# Reading the interface of a minibinder for a FeoA domain protein

The target, a FeoA domain protein from Planctomycetaceae: MICPAPTVPLDMLRSGEAGQVTEILGDVGSVNRIEEMGLRRGTIIRVLQSGSPLILAHGNHRLCFRPEPSTTVLVDLIPGEPAPMRDSSPSTFA

The starting design, an 86-residue minibinder: NKEKIKKIIEIIKKVIKVFEKKAKKGKKKLSKKLRIAYAIIVKAAYNLLSDSQRDEMREIVLHSNNYLDALKKIIEFLEKILKESQ

The predicted pose of the binder on its target:
Amino acid sequence: MICPAPTVPLDMLRSGEAGQVTEILGDVGSVNRIEEMGLRRGTIIRVLQSGSPLILAHGNHRLCFRPEPSTTVLVDLIPGEPAPMRDSSPSTFA
Amino acid sequence: NKEKIKKIIEIIKKVIKVFEKKAKKGKKKLSKKLRIAYAIIVKAAYNLLSDSQRDEMREIVLHSNNYLDALKKIIEFLEKILKESQ
């Protein structure tokens, strides 16, 4: 049985995992900065490098995002892949 | 830190009661507010953990059947950490 894809903080994702941004929470200035870098609701991202900073892929662009305690970026995990926590393999896409 | 982890556990216990009440009413769909509360709690707890503890918390969150199951496992995990840190 396939588990539902949870809504989780972006901070939790590791290399190879992808999600769709659902919420950006924080003060107006912080939210504006995050959105200006390209992380808006509906954006699909894949984590290239976990940690601080996170390196994210959005299409052909790479984004550097530094998590902060006062701001929260939430994503819905994109289901249908085994969780390749160690690396990603392009041949595993269904 | 132990005090922050204890506070998070208390918050999770309150959230579990809300989730259980919704389940008793047969609600399958969680409100946006509850899903956001869950994710904020997860972020707060995750930030307090060591790298190896973070790996374990990820396994709980990513492989649980639903939010309620995940919250129950997170409490068990955090309580274990408190025992080991005392």

The site centres on the target's strand from Thr7 to Pro9 and the short helix holding Asp11 and Met12. Arg14 and Glu17 add charges nearby, while Glu23, Leu25, Thr72 and Leu74 extend the surface across other strands. The binder meets this site with helices 2 and 3 and the start of helix 4.

Nothing here is measured: the structures are models, and each verdict on binding is a prediction drawn from the modelled interface. Every mutation is in the binder, and each mutant is compared with the parent sequence, meaning the best design up to that point.

## 1. Ile40 to Leu

Changing Ile40 to Leu in helix 2 is predicted to leave binding about the same. The isoleucine only grazes the target's Leu25, whereas leucine rests against both Leu25 and Thr72. Moving the branch of this hydrophobic side chain adds contact without an evident benefit, and the parent sequence stays.

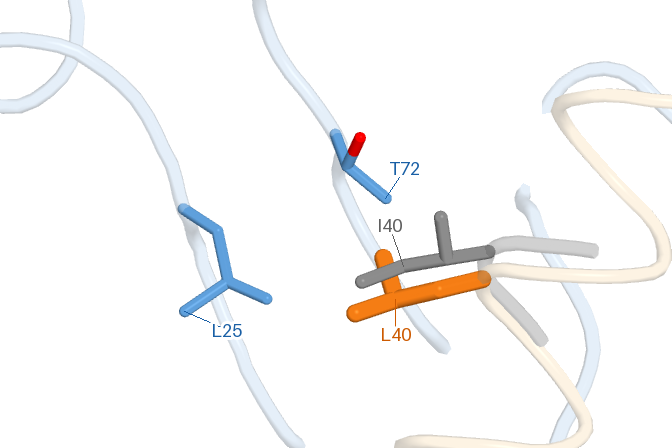
Ile40 to Leu beside Leu25 and Thr72, with the old side chain in gray, the new one in orange and the target's residues in blue. Here and below, any dashes link polar atoms that lie close in one sampled model; the description keeps to bonds found in a majority of the models.

## 2. Lys43 to His and Tyr67 to Phe

Together, Lys43 to His and Tyr67 to Phe are predicted to weaken binding. From helix 2, Lys43 lies along the target's Pro9 and Thr72, forms a salt bridge with Asp11 and hydrogen-bonds to the Glu68 backbone. The shorter, mostly neutral histidine keeps only the Pro9 contact and a hydrogen bond to Asp11.

In helix 4, Tyr67 sits against the target's Pro6 and hydrogen-bonds to Thr7. Phenylalanine lacks the hydroxyl and makes no lasting contact. Either loss could be responsible, and both mutations are dropped.

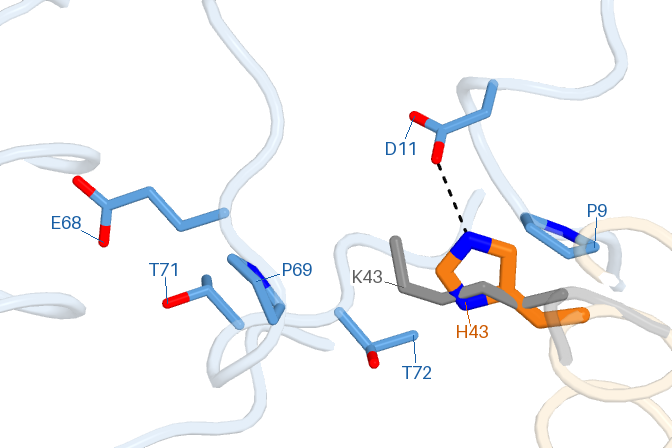
Lys43 to His near the target's Pro9, Asp11, Glu68 and Thr72.

## 3. Val42 to Thr and Lys43 to Gln

The mutant with Val42 to Thr and Lys43 to Gln, both in helix 2, is predicted to bind more weakly. Valine covers the target's Pro9 and Met12, but the similarly sized, more polar threonine only brushes Pro9. Glutamine still lies against Pro9 and Thr72 and gains a hydrogen bond to Thr72, yet it gives up the Asp11 salt bridge and the bond to the Glu68 backbone.

Both replacements for Lys43 remove its charge pairing, which suggests that it matters, though neither is tested alone. The parent sequence is unchanged.

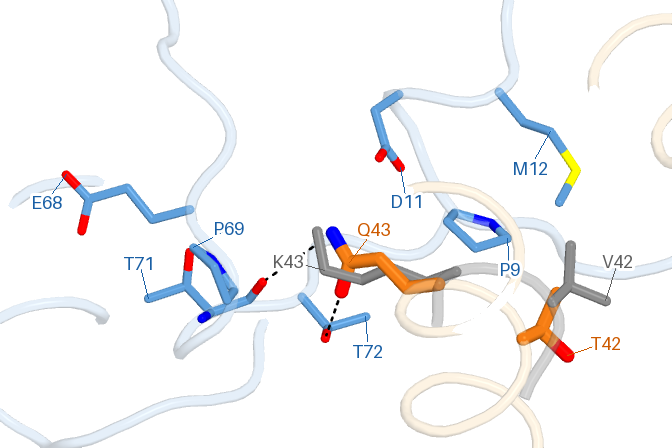
Val42 to Thr and Lys43 to Gln with the target's Pro9, Asp11, Met12, Glu68 and Thr72.

## 4. Arg58 to Phe and Glu59 to Met

In helix 3, Arg58 to Phe with Glu59 to Met is predicted to weaken binding severely. Arg58 lies against the target's Met12 and Arg14, donates a hydrogen bond to the Met12 backbone and pairs with Glu17. Glu59 has no regular partner on the target.

The mutant cannot be placed on the target with confidence, so its contacts are unknown. Phenylalanine can supply neither of the arginine's polar interactions, which is a plausible cause, but the methionine may contribute too. Neither is kept.

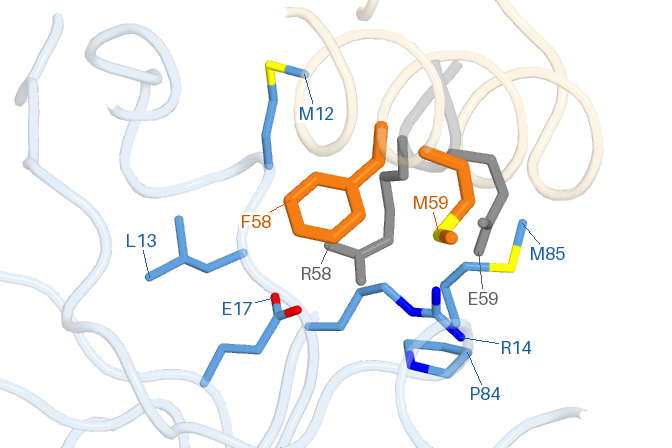
Arg58 to Phe and Glu59 to Met near the target's Met12, Arg14 and Glu17.

## 5. Arg58 to Glu and Ser64 to Ala

Weaker binding is predicted for Arg58 to Glu combined with Ser64 to Ala. Arginine sits close to the like charge of the target's Arg14, and glutamate turns that into a salt bridge while still touching Met12. However, the Met12 backbone hydrogen bond and the Glu17 pairing disappear. In the loop after helix 3, Ala64 just reaches the target's Cys3, where serine has no stable contact.

The new salt bridge may be worth less than the bonds it replaces, although the two mutations are not separated here. The parent sequence stands.

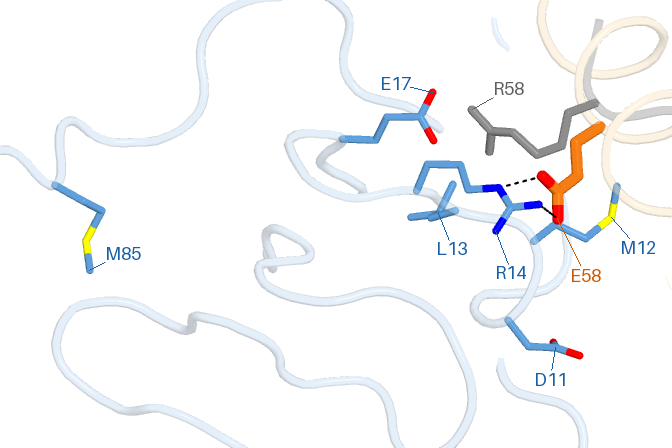
Arg58 to Glu with the target's Met12, Arg14 and Glu17.

## 6. Asn47 to Asp and Asn66 to Ser

Asn47 to Asp and Asn66 to Ser are jointly predicted to strengthen binding. In helix 2, Asn47 lightly touches the target's Asp11, and aspartate puts a like charge beside it, which would normally be unfavorable. Loop position 66 stays clear of the target with either residue.

Elsewhere, the binder's Ile40 settles onto the target's Leu25, while Val42 loses the target's Met12 and Lys43 loses its bond to the target's Glu68 backbone. These contacts do not explain the gain. Both mutations enter the parent sequence.

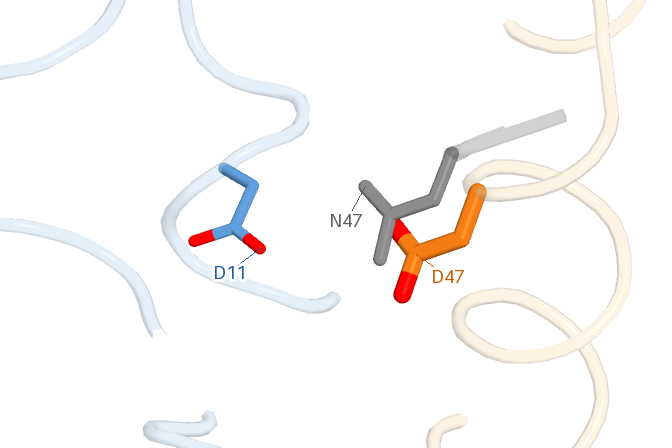
Asn47 to Asp next to the target's Asp11.

## 7. Val61 to Ile and Tyr67 to Phe

Pairing Val61 to Ile with Tyr67 to Phe is predicted to weaken binding. The larger isoleucine in helix 3 keeps valine's contact with the target's Met12 and also reaches Pro6. Tyr67 in this parent lies against the target's Cys3 and Pro6 and bonds to the Thr7 backbone, and phenylalanine again loses its hold.

The repeat suggests that the hydroxyl anchors the ring, though a cost from isoleucine cannot be excluded. Both mutations are discarded.

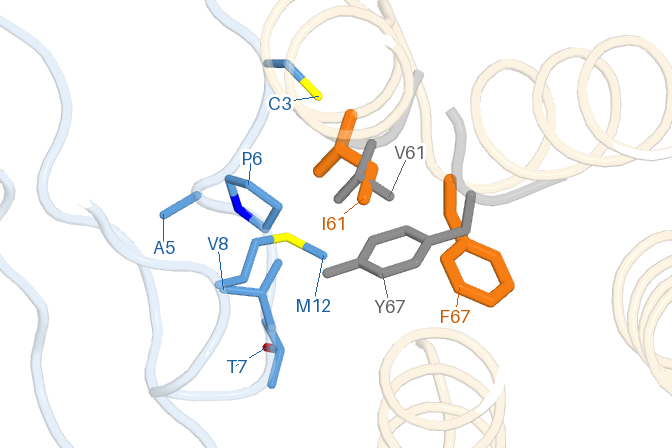
Val61 to Ile and Tyr67 to Phe among the target's Cys3, Pro6, Thr7 and Met12.

## 8. Tyr38 to Phe and Tyr46 to Trp

With Tyr38 to Phe and Tyr46 to Trp, both in helix 2, the design is predicted to bind more tightly. Position 38 skims the target's Thr7 before and after. Tyr46 rests on the target's Met12, and tryptophan spreads across both Met12 and Asp11. The binder's Lys43 also lies more closely against that aspartate.

A broader aromatic ring suits a flexible, nonpolar methionine and may bury more of this small helix, but the gain belongs to the pair. Both are carried forward.

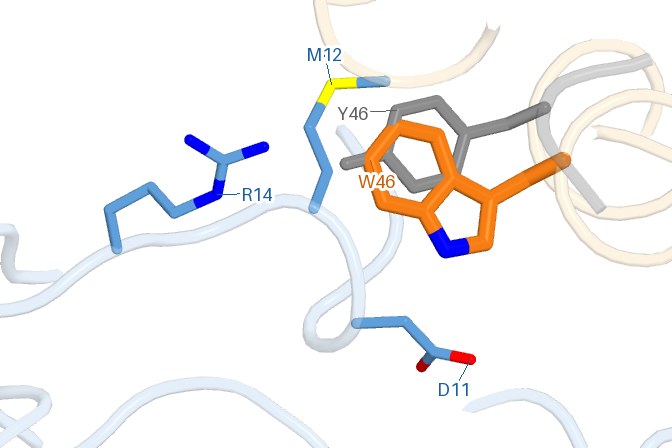
Tyr46 to Trp beside the target's Asp11, Met12 and Arg14.

## 9. Arg58 to Glu

On its own, Arg58 to Glu is predicted to weaken binding. Glutamate still lies against the target's Met12 and Arg14 and forms a salt bridge with Arg14. It cannot donate the hydrogen bond to the Met12 backbone, however, and it now faces the negative charge of Glu17. The binder's Asp55 also loses its own salt bridge to the target's Arg14.

So the glutamate appears to take over an existing pairing while sacrificing what arginine provides. Arg58 stays.

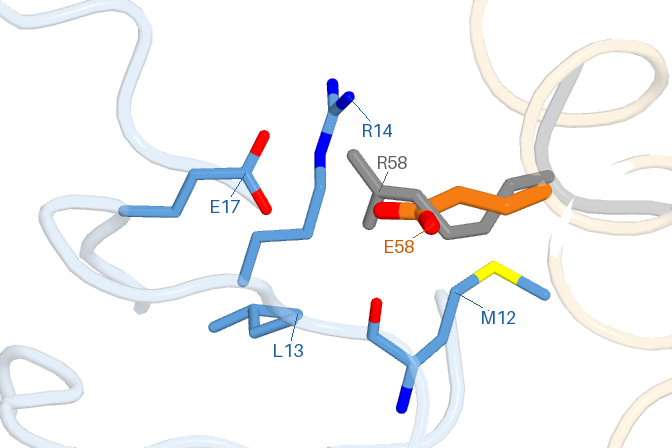
Arg58 to Glu with the target's Met12, Leu13, Arg14 and Glu17.

## 10. Ala39 to Gly

Tighter binding is predicted for Ala39 to Gly in helix 2. The alanine methyl presses against the target's Thr7, Val8 and Leu74, while glycine only skirts Thr7, Pro9 and Leu74.

Glycine usually destabilizes a helix, and the reduced contact does not account for the improvement. Removing the methyl may let the helix seat more comfortably, but that is conjecture. Gly39 joins the parent sequence.

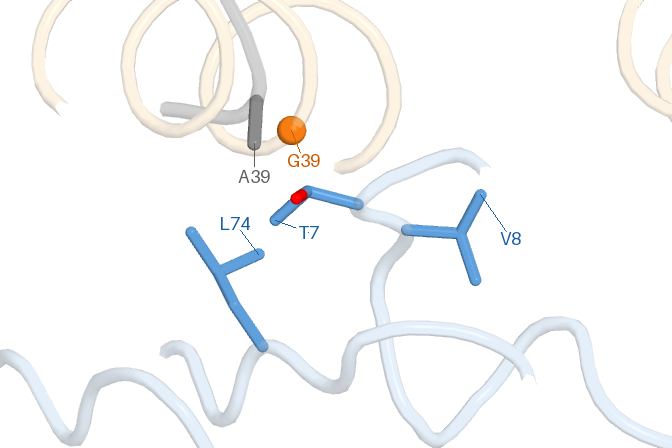
Ala39 to Gly facing the target's Thr7, Val8 and Leu74.

## 11. Lys32 to His

Lys32 to His makes no appreciable difference to predicted binding. Although this helix 2 lysine pairs with the target's Glu23 in the starting design, here it only grazes Thr22, and histidine only grazes Glu23. The position seems peripheral, and the lysine is retained.

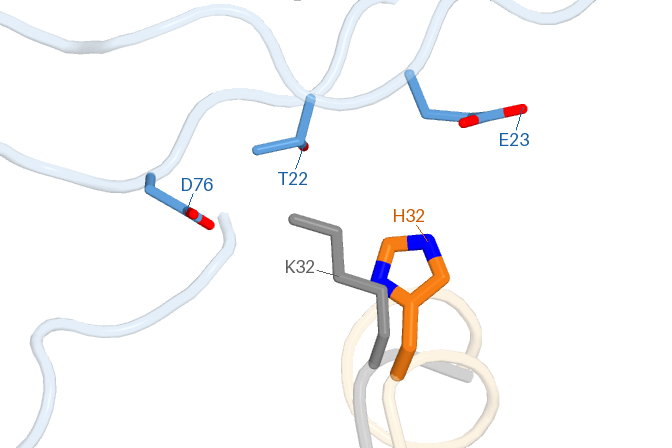
Lys32 to His near the target's Thr22, Glu23 and Asp76.

## 12. Lys28 to Arg and Tyr67 to Arg

The mutant carrying Lys28 to Arg and Tyr67 to Arg is predicted to bind more weakly. Loop position 28 has no persistent target contact either way. Arg67 brushes the target's Ala5, Pro6 and Thr7 without reproducing tyrosine's bond to the Thr7 backbone.

Arginine can donate hydrogen bonds, so the geometry of a hydroxyl on a rigid ring may be what counts. The binder's Lys32 regains its salt bridge to the target's Glu23, but that does not rescue the mutant, which is set aside.

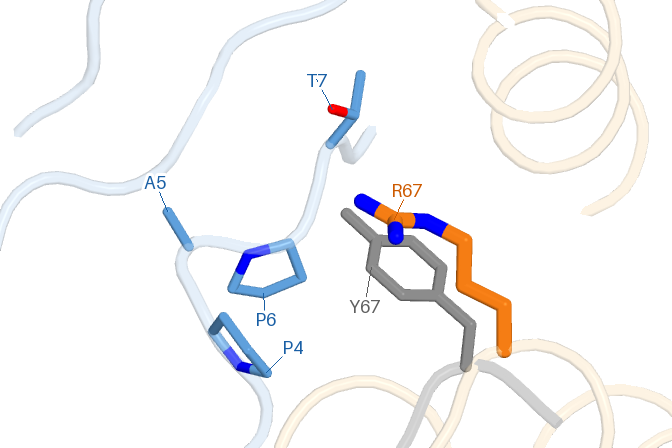
Tyr67 to Arg alongside the target's Pro4, Ala5, Pro6 and Thr7.

## 13. Ser64 to Arg and Tyr67 to Leu

Ser64 to Arg together with Tyr67 to Leu is predicted to weaken binding. Serine lightly touches the target's Met1, Ile2 and Cys3, while the long arginine lies against Pro6. Leucine cannot bond to the Thr7 backbone and falls out of contact.

The binder also shifts on the target, with its Ile36 leaving the target's Leu74. A lost anchor, added bulk or both could cause this. Neither mutation is adopted.

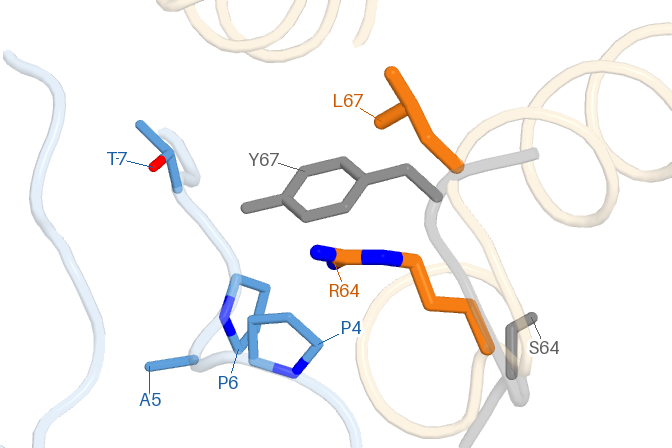
Ser64 to Arg and Tyr67 to Leu near the target's Pro4, Ala5, Pro6 and Thr7.

## 14. Met57 to Leu

Predicted binding holds roughly steady with Met57 to Leu in helix 3. Both side chains only just reach the target's Met12, so this conservative hydrophobic swap probably has little to act on. Met57 remains.

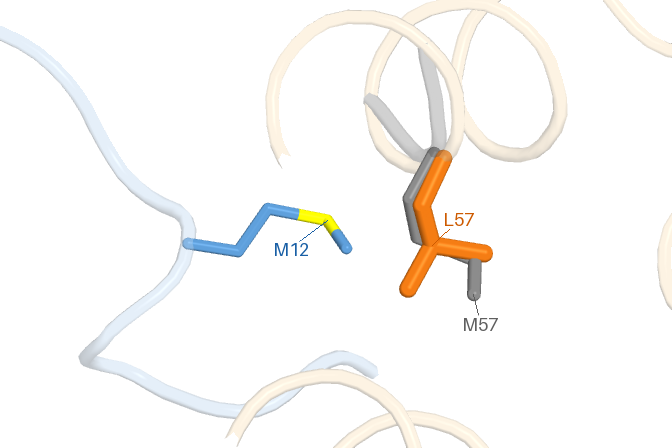
Met57 to Leu beside the target's Met12.

## 15. Ile40 to Leu and Asn65 to Glu

Ile40 to Leu with Asn65 to Glu is predicted to bind about as well as the parent sequence. Leucine keeps the contact with the target's Leu25 and adds Thr72, once more without benefit. In the loop, asparagine skims the target's Ile2, and glutamate skims Met1 and Ile2. The binder's Lys32 pairs with the target's Glu23 again, also to no clear effect. Neither mutation is carried forward.

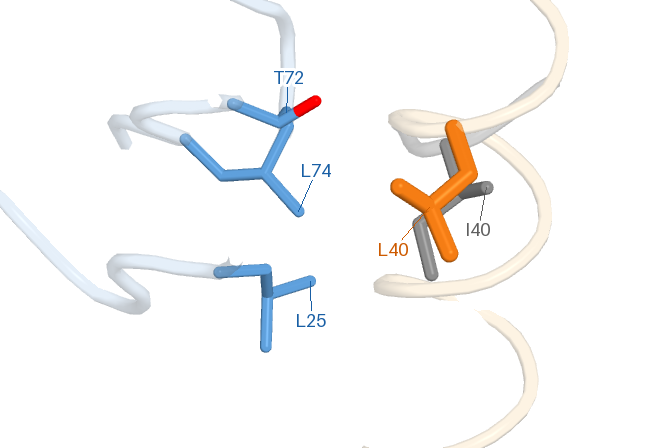
Ile40 to Leu with the target's Leu25, Thr72 and Leu74.

## 16. Ser52 to Lys

Ser52 to Lys is predicted to leave binding essentially unchanged. Neither residue at this helix 3 position engages the target, so the added charge has no partner there. The parent sequence keeps its serine.

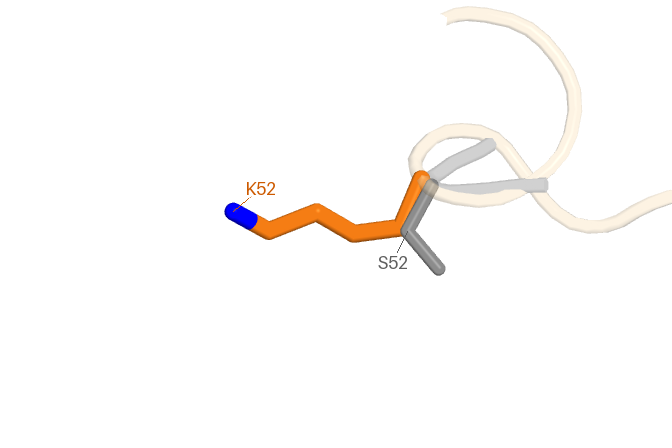
Ser52 to Lys, with no target residue close enough to be drawn.

## The best design and what the target wants

The best design is mutant 10, which combines Tyr38 to Phe, Ala39 to Gly, Tyr46 to Trp, Asn47 to Asp and Asn66 to Ser. It is predicted to bind far more tightly than the starting design, and its interface is modelled with confidence.

Its sequence: NKEKIKKIIEIIKKVIKVFEKKAKKGKKKLSKKLRIAFGIIVKAAWDLLSDSQRDEMREIVLHSNSYLDALKKIIEFLEKILKESQ

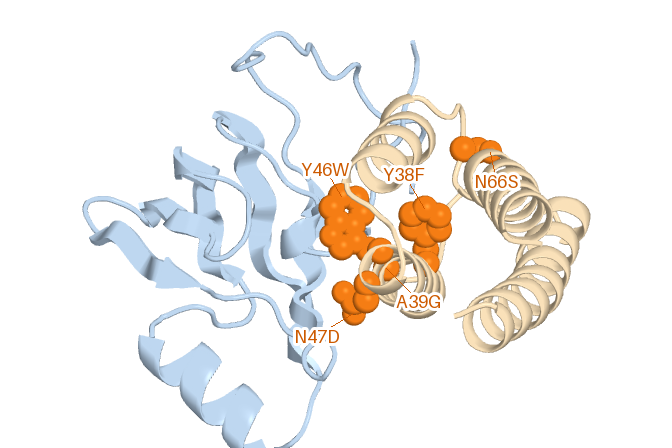
The whole final complex, with the target in pale blue, the binder in pale orange and the side chains that differ from the start as orange spheres.

The predictions favor a nonpolar cover over the target's Pro9 and Met12, supplied by the binder's Val42, Trp46 and Val61. The binder's Ile36 and Ile40 extend it to the target's Leu74 and Leu25, with leucine about as good at position 40. Glycine is preferred to alanine at binder position 39. Phe38, Asp47 and Ser66 belong to favored pairs, but their individual worth is unknown, as is that of Trp46.

Around this patch, the predictions favor well-placed polar groups. The binder's Lys43 serves the target's Asp11 and Glu68 backbone, Arg58 serves the target's Glu17 and Met12 backbone, Asp55 pairs with the target's Arg14, and Tyr67 bonds to the target's Thr7 backbone. The evidence is most direct for Arg58, since Lys43 and Tyr67 change only alongside other residues and Asp55 is never mutated. The tested swaps at binder positions 32, 52, 57 and 65 make little difference.

The changes to avoid, by these predictions, are reversing the charge at binder position 58, removing the charge at 43 and replacing the tyrosine at 67. Extra contact or a new salt bridge is unlikely to pay if it costs one of those anchors.